# Reshaping a minibinder for a PadR family regulator

The target was a PadR family transcriptional regulator from the Terrabacteria group.

Target sequence: MQAQMKRGLLDVCVLAALAHGDSYGYQIIKDVPQTLALSESTLYPILRRLSKQGALREYSKEHNGRLRKYYSLTDEGRQQLQSFAADADQIEDVLNYVREGARR

Starting binder: SSEVIKEMKKTIKKIKKTEDEKETDRLMNKLKKLIEEYGGPKLKKIINEVGSRLSKQMRYLLYFLVALELIELAEQ

Predicted complex (target, then binder):
């Protein structure tokens, strides 16, 4: 997959992971599809960028006796995810049109 | 139209290799035009209508995926 498009998909996958509930770095990495090969070195720049955009916010909370940084999806982040889902549906419709043309 | 498919493949290869934003923009616009030429007026209308509602990033994903599909179908 072309590198610029992969970066955009990773942003959306992080938002999608947070749509299931507040989460932290390790759990986000486990929740994103493994075929995208999300790592800590790739994840934390994404989280920083999305936080700067207002798509998520961070806070600290105790987890198993130690302090962890958690991330929460904002209304703006939820709107970005919903907009992506609508866009993806439209792209899929075009691809289906192309495929059906081939069957004729 | 065999020549249009060949040019799509060349354009996709260049897109995969470039990291420059201006070159990507140029190549993606070229890819859009090749899709329109090969796919005919109905596909052209659909691509433009859907593309007009998409962000630049998603619009480029649309062009890339449509071109790959057309190439795959043409080579079956």
């Amino acid at each position: 997959m072309q590198a610029q498009m992969k970066r955009g998909l990773l942003d959306v996958c992080v938002l999608a992971a947070l749509a299931h509930g507040d989460s932290y770095g390790y759990q986000i990495i486990k929740d994103v599809p493994q075929t995208l090969a999300l790592s800590e070195s790739t994840l934390y720049p994404i989280l920083r960028r999305l936080s700067k955009q207002g798509a998520l916010r961070e806070y600290s909370k105790e987890h198993n006796g130690r302090l962890r940084k958690y991330y929460s999806l904002t209304d703006e982040g939820r709107q970005q995810l919903q907009s992506f889902a609508a866009d993806a549906d439209q792209i899929e419709d075009v691809l289906n049109y192309v495929r059906e043309g081939a069957r004729r | 139209s065999s020549e249009v498919i060949k040019e799509m493949k060349k354009t996709i290869k260049k897109i995969k290799k470039t990291e420059d934003e201006k070159e990507t923009d140029r190549l993606m616009n070229k890819l859009k035009k090749l899709i329109e030429e090969y796919g005919g007026p109905k596909l052209k209308k659909i691509i433009n209508e859907v593309g007009s509602r998409l962000s630049k990033q998603m619009r480029y994903l649309l062009y890339f995926l449509v071109a790959l599909e057309l190439i795959e179908l043409a080579e079956q």

Every structure and outcome here came from computational prediction, not from experiment.

## 1. F64→Y

Binder F64, in helix 4, rested against target M5. Bottom line on F64→Y: improved predicted binding, making this variant the running best.

Tyrosine kept that contact, and binder L61 reached target I91. The added hydroxyl made no evident hydrogen bond to the target, so its benefit was unclear.

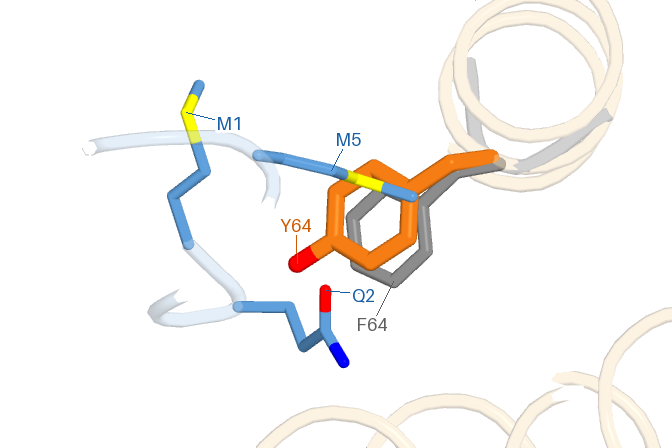
F64→Y beside target M1, Q2 and M5, with the old side chain gray, the new one orange and target residues blue. Throughout, dashed lines are the polar contacts of just the one model drawn; only those that persist from model to model count as bonds in the text.

## 2. L43→K + L54→E + Q57→A + Y60→W

Binder L43, in helix 3, lay against target Y97 and V98, and loop residue L54 against target D87. In helix 4, Q57 grazed target Q4 and G8, and Y60 grazed M5. The binder bearing these substitutions was predicted to underperform the running best by far.

No reliable bound arrangement emerged. Lysine on a hydrophobic patch and glutamate beside an aspartate were plausible culprits, though neither was tested alone.

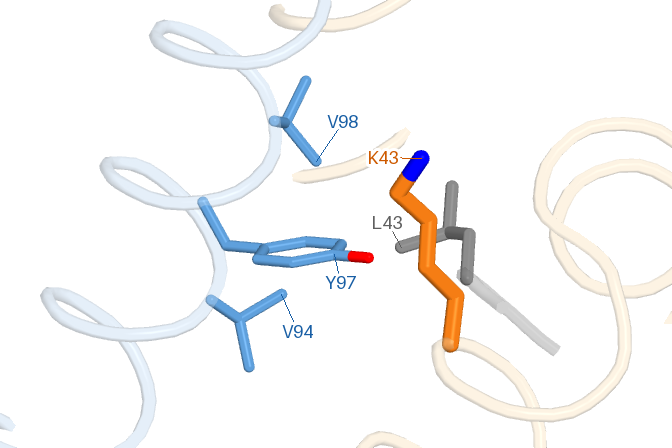
L43→K near target V94, Y97 and V98.

## 3. L54→N

Binder L54 leaned on target D87 from the loop between helices 3 and 4. Making L54→N sent predicted binding sharply down.

Asparagine still met D87, but binder L61 lost target I91. Despite its acidic neighbor, this position may have needed leucine's nonpolar bulk to seat the loop.

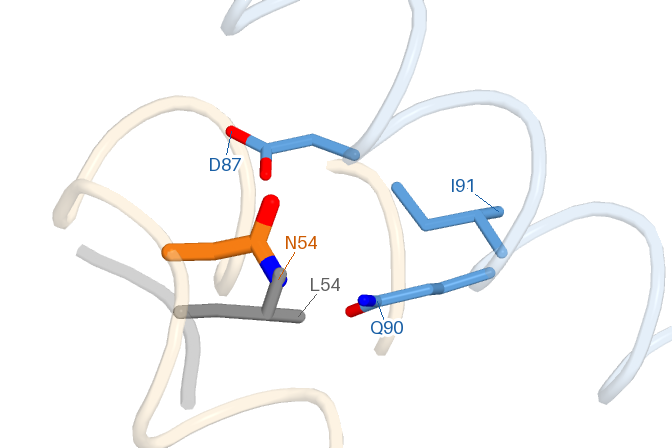
L54→N near target D87, Q90 and I91.

## 4. K16→D + K42→R

Binder K16, in helix 1, skimmed target M1 and Q2, while K42, in helix 3, lay along target Y97. Versus the running best, the pair was predicted to bind better, and both substitutions were carried forward.

D16 contacted M1 and hydrogen-bonded to the Q2 backbone, and binder Y64 also reached M1. R42 kept Y97. A firmer hold on the target's N-terminus was a likely explanation.

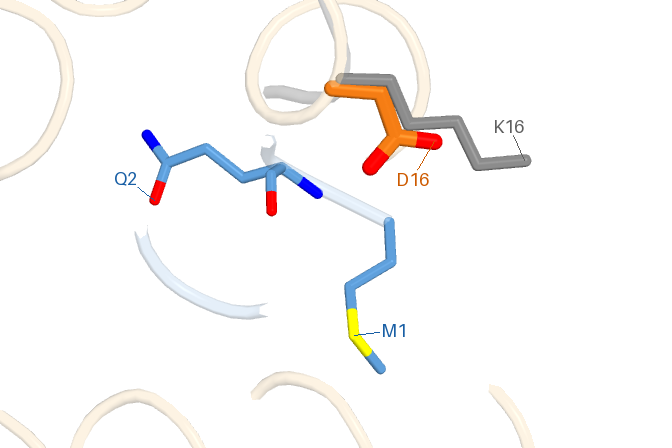
K16→D beside target M1 and Q2.

## 5. M28→Q + S52→K + S55→D + Q57→F

Binder M28, in helix 2, brushed target M5, and Q57 brushed target G8. S52 and S55 had no lasting target contact. Bottom line on this set: improved predicted binding, and a new running best.

F57 spread across target M5, G8 and L9, and binder T24 hydrogen-bonded to target Q4, although binder L61 lost target I91. The other substitutions added no contacts of their own. Glycine leaves room for a ring, so F57 plausibly helped, but its share was not isolated.

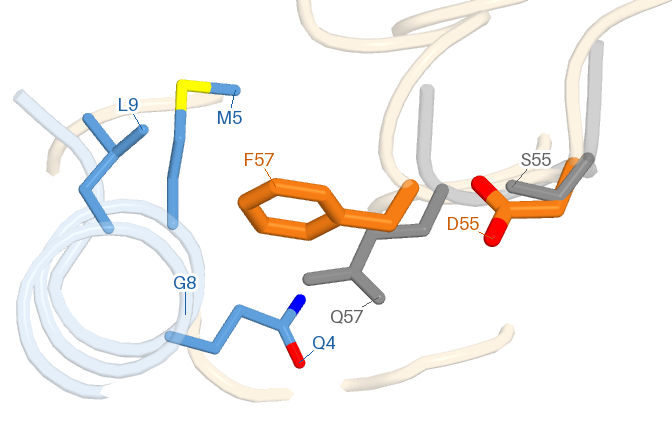
Q57→F and S55→D, shown with target Q4, M5, G8 and L9.

## 6. R42→K

Binder R42 lay along target Y97. The binder bearing R42→K was predicted to perform like the running best, which stayed in place.

Lysine kept the contact, suggesting that either long, basic side chain served and that K16→D had driven variant 4's gain. Binder T24 lost its hydrogen bond to target Q4 at no apparent cost.

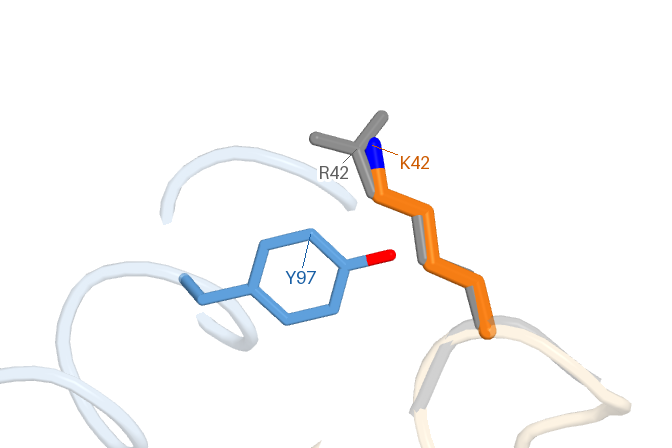
R42→K beside target Y97.

## 7. F57→L + E69→V

Binder F57 covered target M5, G8 and L9. E69, in helix 4, touched target V98 and formed a salt bridge with R99. Making both substitutions lowered predicted binding.

L57 reached only M5, and binder L61 lost that residue. V69 touched V98 and R99 but could not pair charges. Either the reduced coverage or the missing salt bridge could have been responsible.

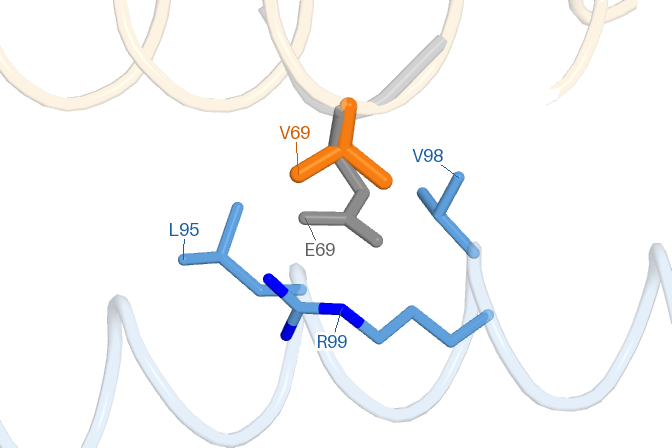
E69→V near target L95, V98 and R99.

## 8. E69→D

Binder E69 contacted target V98 and paired with R99. Versus the running best, E69→D was predicted to bind about equally well and was not adopted.

The shorter aspartate gave up V98 but kept the salt bridge, while binder L54 and V66 picked up target I91 and L95, respectively. Charge seemed to matter more than length.

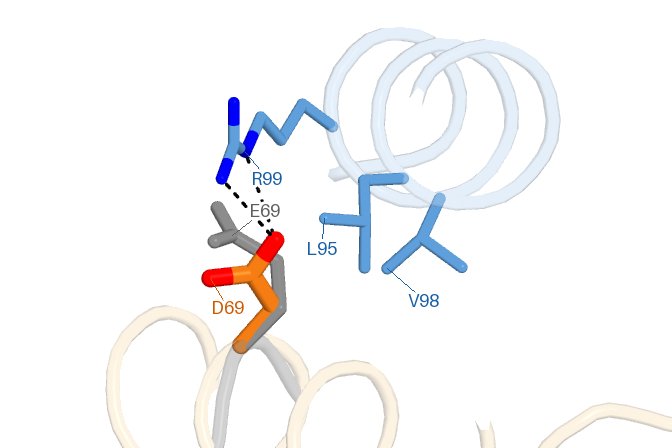
E69→D near target L95, V98 and R99.

## 9. L54→V + Y60→L

Binder L54 sat against target D87, and Y60 only grazed target M5. Bottom line on this pair: poorer predicted binding.

V54 kept D87 and L60 settled against M5, but binder D16 lost both target M1 and its hydrogen bond to Q2. A smaller residue at 54 may have shifted the binder, though Y60→L could also have contributed.

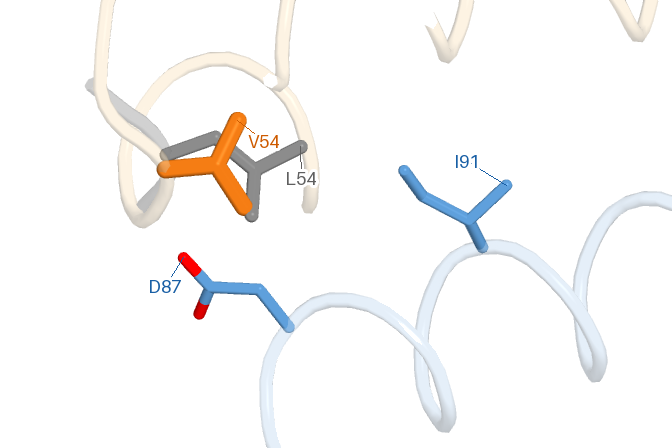
L54→V near target D87 and I91.

## 10. L54→A + L62→I

Binder L54 met target D87, while L62, in helix 4, bridged target I91 and V94. The binder bearing both substitutions fell far below the running best in the predictions.

A54 scarcely reached D87, I62 kept only I91, and binder V50 also lost V94. Trimming one leucine and moving the other's branch point probably loosened the hydrophobic fit.

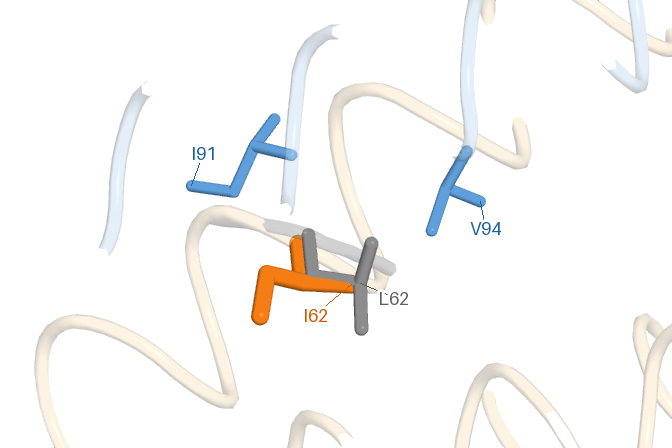
L62→I beside target I91 and V94.

## 11. M58→E

Binder M58, in helix 4, nestled against target F84 and D87. Making M58→E reduced predicted binding.

Glutamate kept both contacts but brought a negative charge close to D87. Repulsion, along with a poorer match to the F84 ring, was the likely cost.

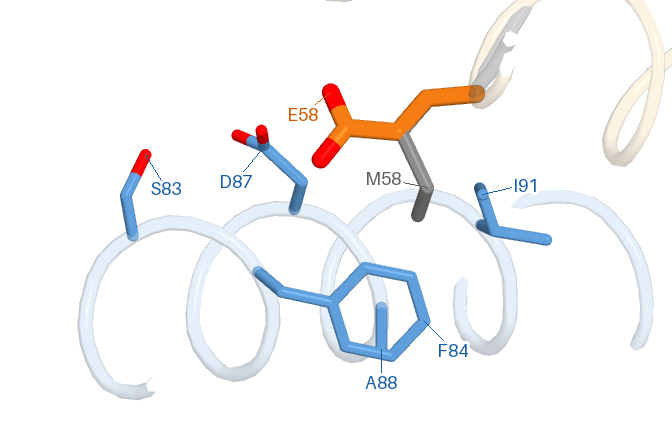
M58→E near target F84, D87, A88 and I91.

## 12. L43→V

Binder L43 touched target Y97 and V98. Versus the running best, L43→V was predicted to bind about as well and was not kept.

Valine only skimmed Y97, and binder E69 lost V98. Position 43 apparently tolerated a smaller hydrophobic residue, perhaps because other binder residues covered the same patch.

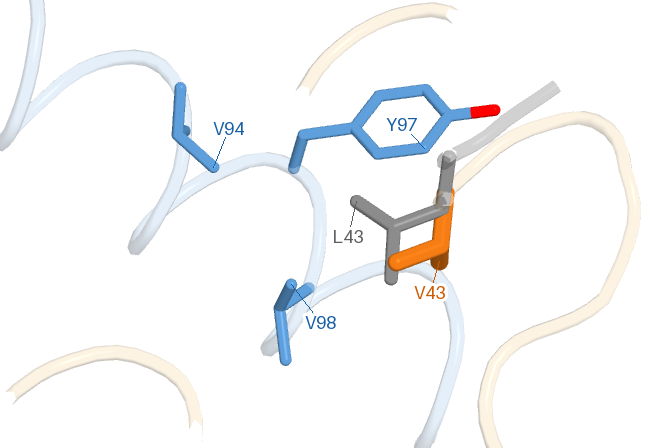
L43→V near target V94, Y97 and V98.

## 13. I15→T + T18→H

Binder I15, in helix 1, rested on target Q2, and loop residue T18 made a backbone hydrogen bond with it. Bottom line on these two: far poorer predicted binding.

Both contacts survived and binder E19 reached target A3, but binder D16 lost its hydrogen bond to the Q2 backbone. A more polar 15 or bulkier 18 may have disturbed this region, though the contacts hardly explained so large a drop.

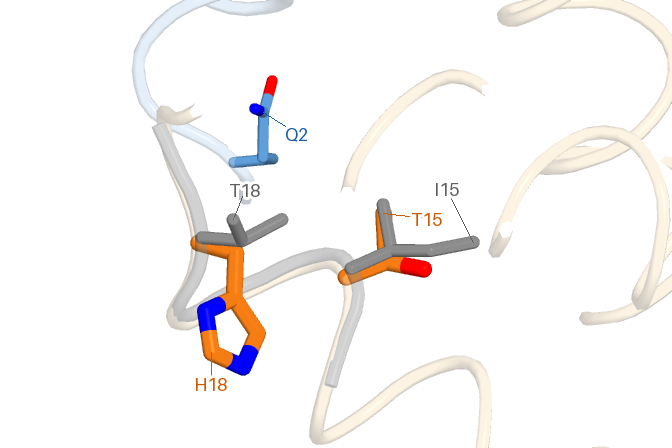
I15→T and T18→H beside target Q2.

## 14. I47→V + L62→K + L65→I + E69→Q

Binder I47, in helix 3, grazed target V94. Along helix 4, L62 touched target I91 and V94, L65 touched L95, and E69 met V98 and R99. The binder bearing all four substitutions was predicted to trail the running best badly.

V47 and I65 kept their contacts, but K62 lost V94, and binder F57 lost target L9. Q69 shifted toward L95 and offered R99 only a hydrogen bond. A charge against hydrophobic I91 and the missing salt bridge were both plausible causes.

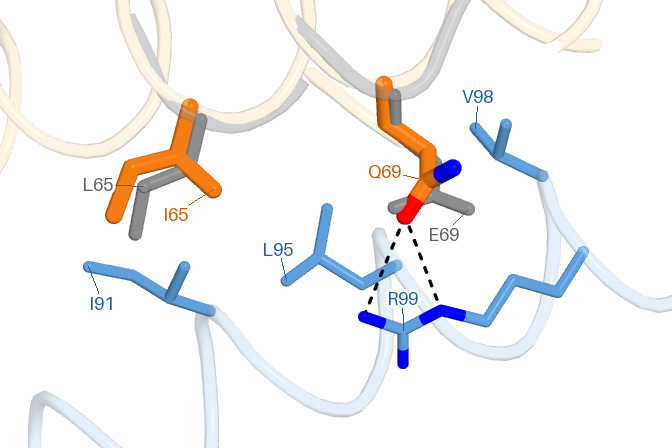
E69→Q and L65→I near target I91, L95, V98 and R99.

## 15. R53→Q + E69→D

Binder R53, in helix 3, only brushed target Q90, while E69 met target V98 and R99. With both substitutions, predicted binding stayed put, as did the running best.

Q53 hydrogen-bonded to Q90, and D69 kept the salt bridge. Since E69→D alone had been neutral, the new hydrogen bond seemed to add little.

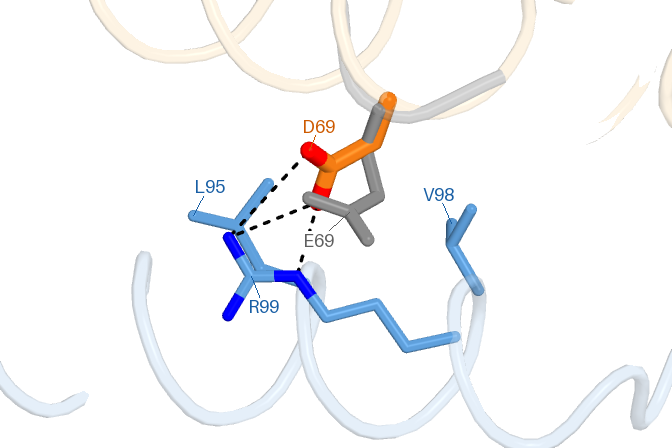
E69→D with target L95, V98 and R99.

## 16. Y64→F

Binder Y64 lay against target M5. Versus the running best, Y64→F was predicted to bind worse.

Phenylalanine kept M5. Binder T24 lost its hydrogen bond to target Q4, but that had been harmless in variant 6. The result echoed variant 1's preference for tyrosine, again without a clear explanation.

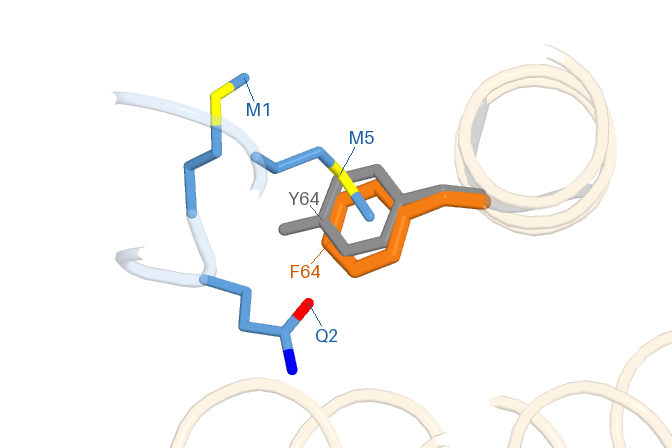
Y64→F beside target M1, Q2 and M5.

## The final design

Variant 5 was the overall best, carrying K16→D + M28→Q + K42→R + S52→K + S55→D + Q57→F + F64→Y. Its interface was modelled with confidence, and its predicted binding was far better than the start's.

Final binder: SSEVIKEMKKTIKKIDKTEDEKETDRLQNKLKKLIEEYGGPRLKKIINEVGKRLDKFMRYLLYYLVALELIELAEQ

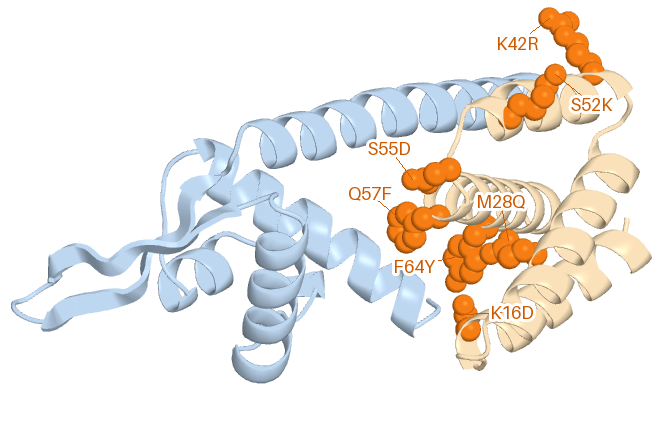
The final complex, with the target pale blue, the binder pale orange and side chains that differ from the start as orange spheres.

## What this target wants

The predictions favored a hydrophobic face along target F84, I91, V94, L95, Y97 and V98, supplied by binder L43, I46, V50, M58, L62, L65, L70 and L73. They also favored leucine at binder 54, beside target D87.

Near the target's N-terminus, the best design placed binder F57 across M5, G8 and L9, Y64 against M5, and I15, D16 and T18 around Q2. Only the tyrosine was tested alone.

At the other end, an acid of either length at binder 69 suited target R99. Binder 42 accepted lysine or arginine, and 43 accepted valine.

The predictions argued against an acid at binder 58 and asparagine at 54. Evidence from combined substitutions also cautioned against shrinking 54 or 57, altering 15 and 18 together, putting lysine at 43 or 62, and removing the charge at 69.